A helical surface on which aromatic and aliphatic side chains lie among charged ones poses a double problem: a binder must shield the nonpolar groups from water without leaving buried charges unpaired. The surface here belongs to a DUF6673 domain-containing protein from Eubacteriales, and the binder is a 66-residue miniprotein with two helices. All structures and outcomes below are computer predictions, not measurements.

Target sequence: MIEVVLQGQTLKANLLNPEVSKRYEDGFDKVVKTFNEAAKCERGSDGIRMQCQAVIDYVTDIFGEEQAKKVFGESTDLLECMDILEEMYDIYEKHVTPKVTEKKQELIDRFSK

Starting binder: MSLSSISLEELLRALDESLEEIRASLRRQAEKFAKAFARWYRRDTGASDDETREVLEAVRAMFRRR

Backbone model:
Amino acid sequence: MIEVVLQGQTLKANLLNPEVSKRYEDGFDKVVKTFNEAAKCERGSDGIRMQCQAVIDYVTDIFGEEQAKKVFGESTDLLECMDILEEMYDIYEKHVTPKVTEKKQELIDRFSK
Amino acid sequence: MSLSSISLEELLRALDESLEEIRASLRRQAEKFAKAFARWYRRDTGASDDETREVLEAVRAMFRRR
Repeated sequence: MIEVVLQGQTLKANLLNPEVSKRYEDGFDKVVKTFNEAAKCERGSDGIRMQCQAVIDYVTDIFGEEQAKKVFGESTDLLECMDILEEMYDIYEKHVTPKVTEKKQELIDRFSK
Repeated sequence: MSLSSISLEELLRALDESLEEIRASLRRQAEKFAKAFARWYRRDTGASDDETREVLEAVRAMFRRR
């Protein structure tokens, strides 16, 4: 389990589990595809709704609906969703890499000294 | 010789490569996202080519770091 902070909320996901890491990579691509589809909406509000929902679905797919509710609250907007997407993009560098680096240091200490 | 004789250097390199591959994948997707968002912005707002380029760079900067 890796702890992640999104919008000040502490969440947990098994980000080094193969299925979860695959959903993380593929989920970002789904957001991209949905943003492309939003450009086809005749009403701007429908496009914005699609874009927000895509980011909500991405967080939900990784952390589950209960944890996603903590992040998005009762309602959200496109600017908040863009901030959350940036935070999702940073997860591996900000939250996973430090844990792996910690493990690497443990291995170095064990075998070097 | 057994698999447990794999050198520490090889193990550490494999860990680094795995993490970098995920990050590289996300960098590619982030560029696709920036272009998708800029296209939506131009169509939805009627933005000029210059405004659209500014938005594209702003979204690229979101993912550029640190």

Each variant is made from the running best, initially the starting binder, and compared with it. Residues belong to the binder unless assigned to the target.

## Variant 1: Val59Glu

Val59, in the second helix, makes no steady contact with the target. With glutamate there, computed binding drops sharply, and the variant is discarded. The model finds no reliable arrangement for the complex, so contacts cannot explain the loss. A charge may be costly so near the target's nonpolar Met82.

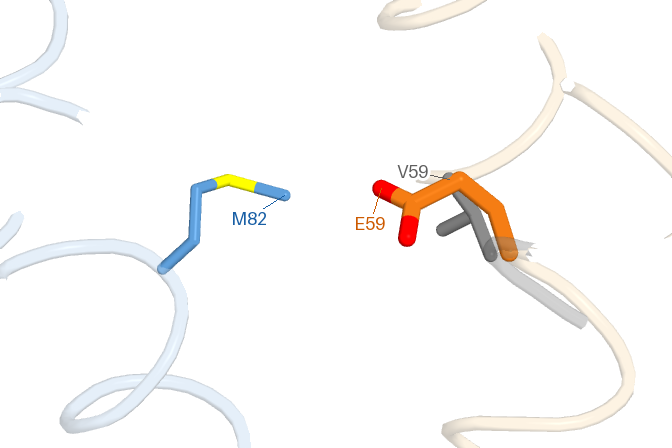
Val59Glu beside target Met82, with the old side chain gray, the new one orange and target residues blue. In every panel, a dashed line is a polar contact in that particular model; only those that persist from model to model count as bonds in the text.

## Variant 2: Leu26Ile

Leu26, in the first helix, lies against target Tyr24, Glu25, Phe28 and Tyr89. Isoleucine leaves the modelled interface about as good as before and is not adopted. It keeps the aromatic partners but loses Glu25, while Arg27 reaches target Tyr89 and Ala30 reaches target Phe28. These small shifts seem to cancel.

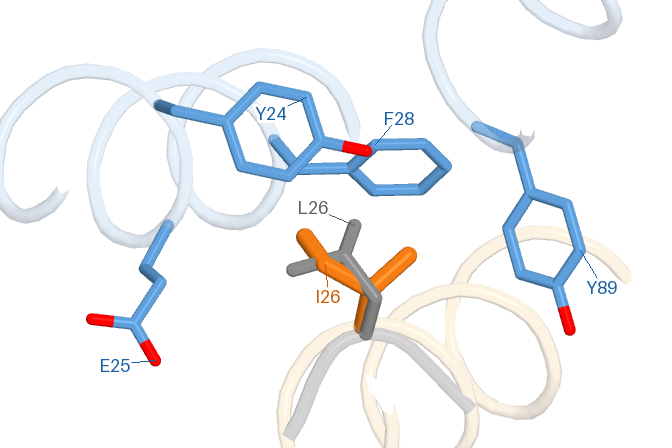
Leu26Ile with target Tyr24, Glu25, Phe28 and Tyr89.

## Variant 3: Phe33His

Phe33 occupies a hydrophobic patch formed by target Val31, Val32, Phe35, Met82 and Leu85. The histidine variant is less likely to bind, by the model, and is dropped. Its placement on the target is uncertain, but a polar imidazole would plausibly lack hydrogen-bonding partners in this patch.

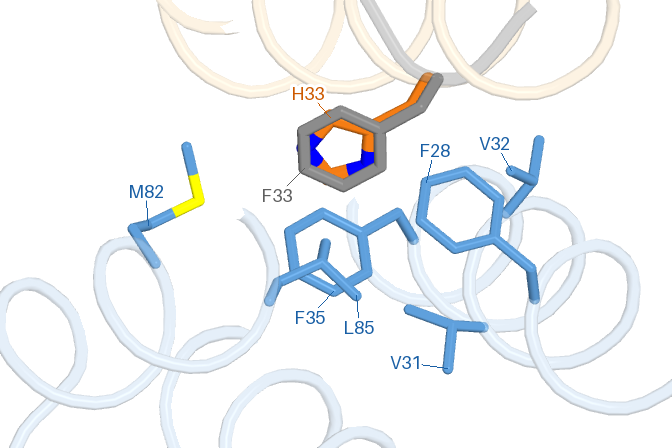
Phe33His with target Phe28, Val31, Val32, Phe35, Met82 and Leu85.

## Variant 4: Phe63Tyr

From the second helix, Phe63 contacts target Phe28 and Tyr89. Computed binding hardly moves with tyrosine, so phenylalanine stays. Tyr63 keeps both partners and adds target Glu86, while Met62 loses target Met82. The hydroxyl appears to be accommodated without benefit.

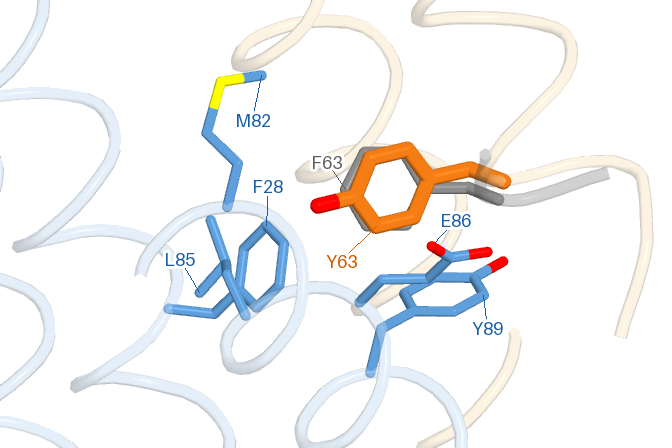
Phe63Tyr with target Phe28, Glu86 and Tyr89.

## Variant 5: Phe37Met

Phe37 rests on target Phe35 and Met82. The modelled interface deteriorates with methionine, which is rejected. No dependable binding geometry emerges. Since both residues are hydrophobic, the ring's breadth or rigidity may be what matters.

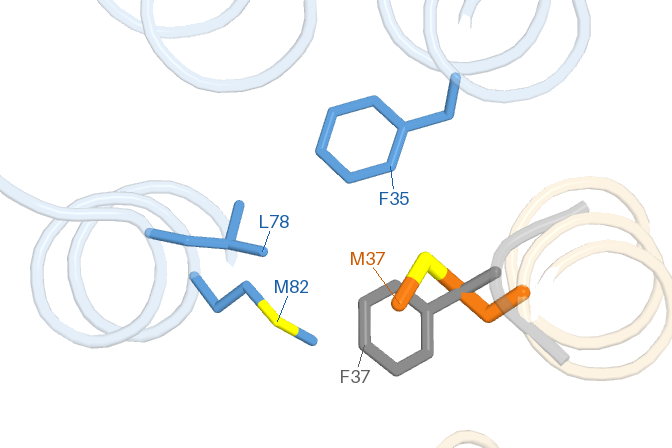
Phe37Met with target Phe35, Leu78 and Met82.

## Variant 6: Leu26Met

This substitution returns to the leucine touching target Tyr24, Glu25, Phe28 and Tyr89. Computed binding goes up, and the variant becomes the running best. Met26 has the same partners, and Phe33 now also meets target Phe28. An unbranched, flexible chain with a polarizable sulfur may settle among these rings better than leucine or isoleucine.

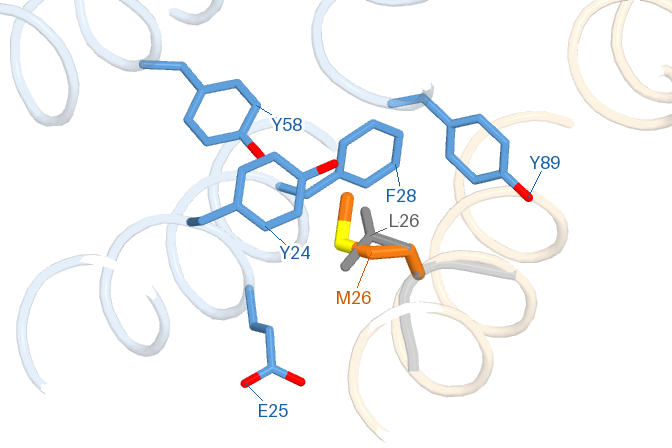
Leu26Met with target Tyr24, Glu25, Phe28 and Tyr89.

## Variant 7: Ile22Thr, Arg27Phe and Arg43Lys

Ile22 contacts target Tyr24, Glu25 and Tyr92, Arg27 grazes target Tyr89, and Arg43 touches target Ala39, hydrogen-bonding to its backbone. Together the substitutions make little difference to predicted binding, and none is kept.

Thr22 gives up Tyr24 but hydrogen-bonds to Glu25, Phe27 remains marginal, and Lys43 touches Ala39 without the hydrogen bond. Elsewhere, Arg23 and Ser25 lose hydrogen bonds, while Leu19 and Ala36 gain packing. Gains may offset losses.

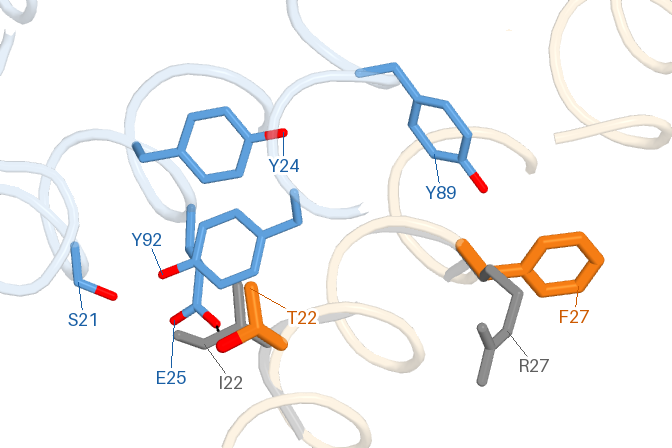
Ile22Thr and Arg27Phe with target Tyr24, Glu25, Tyr89 and Tyr92.

## Variant 8: Lys32Val

Lys32 only brushes the target's Val32. With valine in its place, the modelled interface deteriorates, so lysine is retained. The two valines do pack together, but Met26 loses target Glu25, and Phe33 loses target Phe28 and Val31. Valine, a β-branched residue and poor helix former, may disturb the helix carrying those side chains.

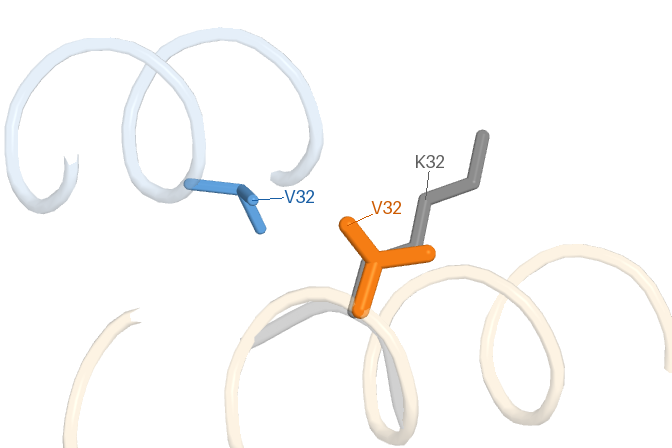
Lys32Val in the binder, beside the target's Val32.

## Variant 9: Phe33Leu

In the running best, Phe33 touches target Phe28, Val31, Val32, Phe35, Met82 and Leu85. The leucine variant is more likely to bind, by the model, and becomes the running best.

Leu33 gives up Val31 and Met82, and Met26 loses target Glu25. However, Ala36 gains target Phe35 and Asn36, and Phe37 gains target Leu78. A smaller side chain may let the helix seat more closely. The contrast with histidine suggests that this position needs hydrophobicity rather than a ring.

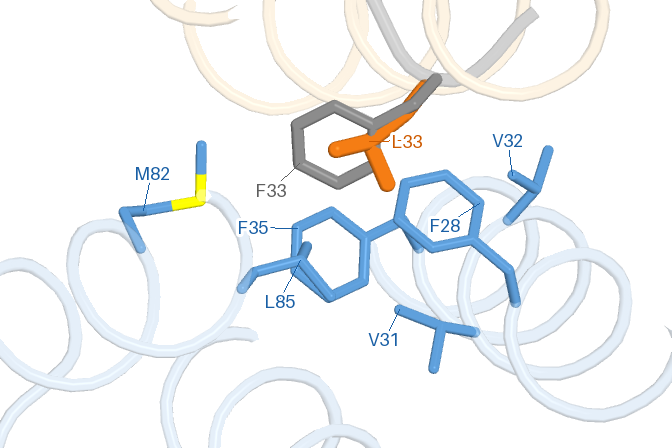
Phe33Leu with target Phe28, Val31, Val32, Phe35, Met82 and Leu85.

## Variant 10: Leu19Arg

Leu19 lies against target Val100. Arginine lowers computed binding and is not carried forward. Arg19 leaves Val100, touches target Thr97 and forms a salt bridge with target Glu93. Arg23 also pairs with Glu93, losing its hydrogen bond to Thr97. Ion pairs sharing one carboxylate probably compensate poorly for the lost nonpolar contact.

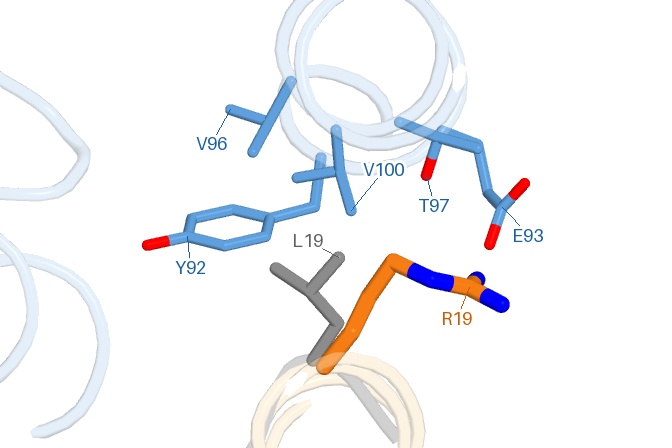
Leu19Arg with target Glu93, Thr97 and Val100.

## Variant 11: Arg23Lys, Ser25Arg and Arg66Gln

Arg23 hydrogen-bonds to target Thr97, Ser25 hydrogen-bonds to target Glu25, and the terminal Arg66 skims target Glu93. The modelled interface improves, and all three substitutions enter the running best.

Lys23 keeps the Thr97 bond, lies along target Tyr92 and forms a salt bridge with Glu93. Arg25 rests on Glu25 and pairs with target Asp29, while Gln66 touches target Asp90. Leu19 also gains target Tyr92, and Leu33 gains target Val31. Matching the acidic border while retaining nonpolar packing is a plausible explanation, though no single substitution can be credited.

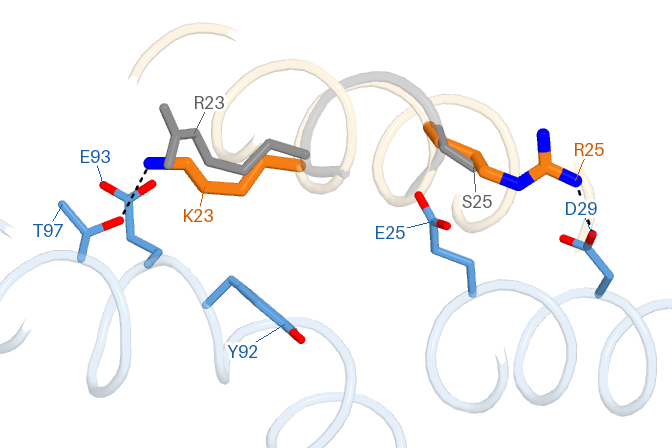
Arg23Lys and Ser25Arg with target Glu25, Asp29, Tyr92, Glu93 and Thr97.

## Variant 12: Gln29Ala

Gln29 touches target Phe28 and Asp29 and hydrogen-bonds to the latter. Predicted binding is essentially unchanged with alanine, and glutamine remains. Ala29 keeps only Phe28, while Arg25 gains a salt bridge with target Asp26. The glutamine's hydrogen bond appears dispensable, perhaps because nearby contacts compensate.

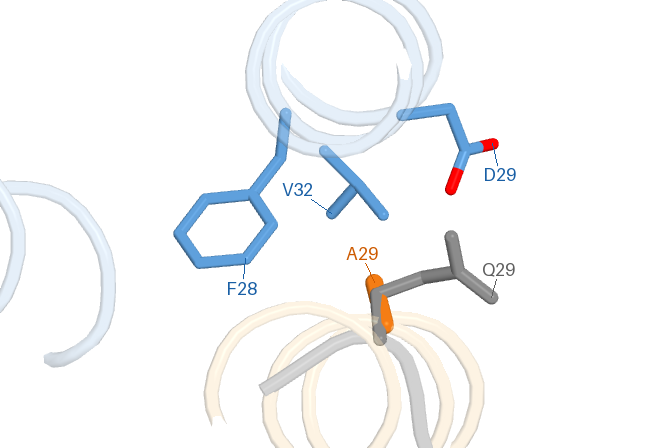
Gln29Ala with target Phe28, Asp29 and Val32.

## Variant 13: Leu15Tyr, Met26Lys and Arg43Lys

Leu15 contacts target Val100, Met26 sits among target Tyr24, Phe28 and Tyr89, and Arg43 hydrogen-bonds to the backbone of target Ala39. Computed binding goes down, and the set is rejected.

Tyr15 shifts to target Lys104, and Lys43 bonds to the backbone of target Cys41. Lys26 touches and hydrogen-bonds to Tyr89 but loses the other rings. Leu19 and Ile22 also lose nonpolar contacts. A charge in the aromatic cluster is a likely cause, although its effect is not isolated.

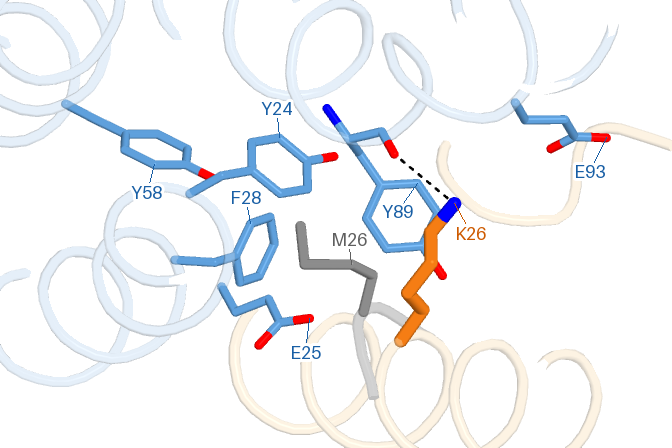
Met26Lys with target Tyr24, Phe28 and Tyr89.

## Variant 14: Asp16Gln, Trp40His and Gln66Arg

Asp16 forms a salt bridge with target Lys104, Trp40 covers target Ala38, Ala39, Ile48, Gln51 and Leu78, and Gln66 touches target Asp90. The variant is far less likely to bind, by the model, and is discarded.

Gln16 loses the salt bridge, and Arg66 has no stable partner. His40 hydrogen-bonds to Gln51 but no longer reaches Ile48 or Leu78. Losing the large indole may weigh most, though the other substitutions could contribute.

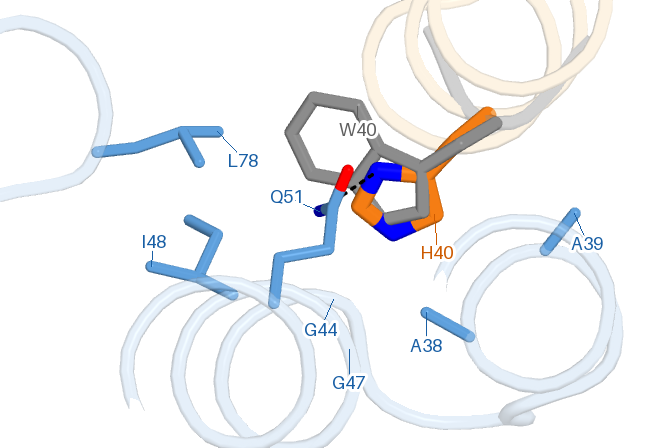
Trp40His with target Ala38, Ala39, Gly47, Ile48, Gln51 and Leu78.

## Variant 15: Leu12Glu, Met26Trp and Lys32Arg

Leu12 lies against target Lys104, Met26 occupies the aromatic cluster, and Lys32 has slight contact with target Val32. The modelled interface deteriorates severely, leaving the running best in place.

Glu12 makes no lasting contact, despite the opposite charge on Lys104. Arg32 pairs with target Asp29. Trp26 retains the aromatic partners, but Ile22 loses target Tyr24 and Glu25, and Leu19 loses target Tyr92. The indole may push the helix away, or the loss of Leu12 may loosen its end; this variant cannot distinguish the two.

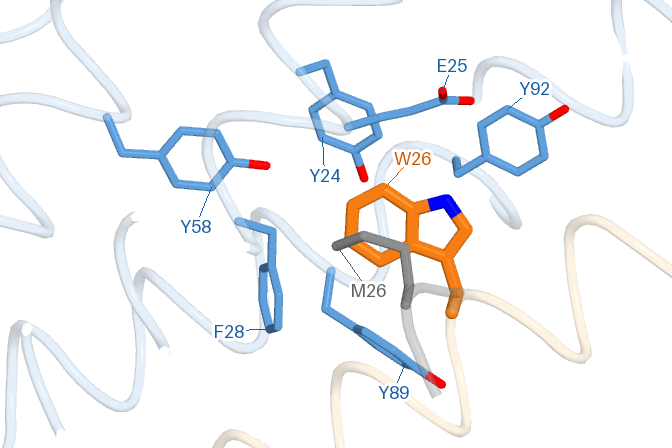
Met26Trp with target Tyr24, Glu25, Phe28, Tyr89 and Tyr92.

## Variant 16: Ile22Leu

Ile22 rests against target Tyr24, Glu25 and Tyr92. Computed binding holds roughly level with leucine, and isoleucine stays. Leu22 keeps the same partners, although Leu19 and Lys23 lose target Tyr92 and Met62 loses target Met82. The site seems to accept either branching pattern.

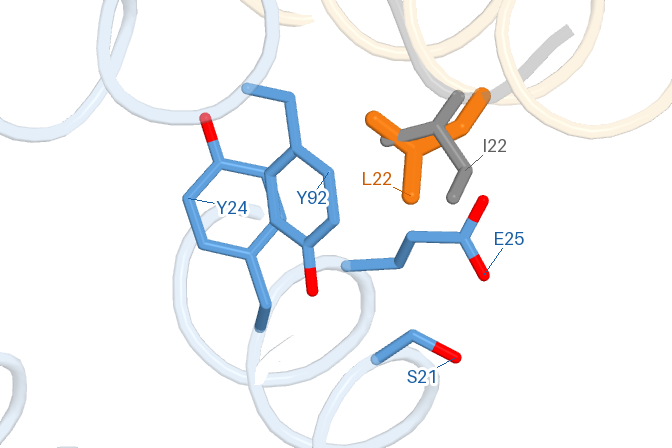
Ile22Leu with target Tyr24, Glu25 and Tyr92.

## What the predictions favor

The best design overall is variant 11, which carries Arg23Lys, Ser25Arg, Leu26Met, Phe33Leu and Arg66Gln. Its interface is confidently modelled, and its predicted binding is far better than that of the starting binder.

Final binder: MSLSSISLEELLRALDESLEEIKARMRRQAEKLAKAFARWYRRDTGASDDETREVLEAVRAMFRRQ

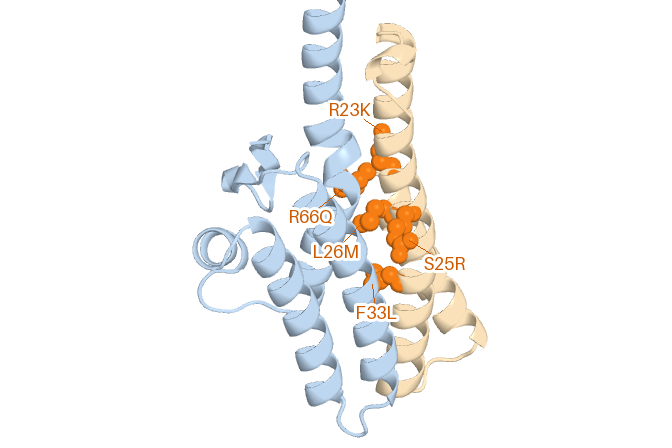
The final complex, with the target pale blue, the binder pale orange and side chains that differ from the start as orange spheres.

The predictions favor a long nonpolar stripe on the first helix, with each side chain sized to its site. Methionine is preferred at 26, among target Tyr24, Phe28 and Tyr89, and leucine at 33, against target Val32, Phe35 and Leu85. Phenylalanine suits 37, beside target Leu78 and Met82. Leucine at 19 covers target Val100, and isoleucine or leucine serves at 22. Tryptophan at 40 also appears important, though it is changed only in combination. The second helix supports this stripe with valine at 59 and phenylalanine or tyrosine at 63.

Along the border, the favored design pairs Lys23 with target Glu93, Arg25 with target Asp29, and Asp16 with target Lys104, although none of these pairs is tested alone.

The model disfavors arginine at 19, valine at 32, histidine at 33, methionine at 37 and glutamate at 59. Combined variants also caution against lysine or tryptophan at 26 and glutamate at 12. Overall, the predictions favor salt bridges that supplement well-fitted hydrophobic packing over those that replace it.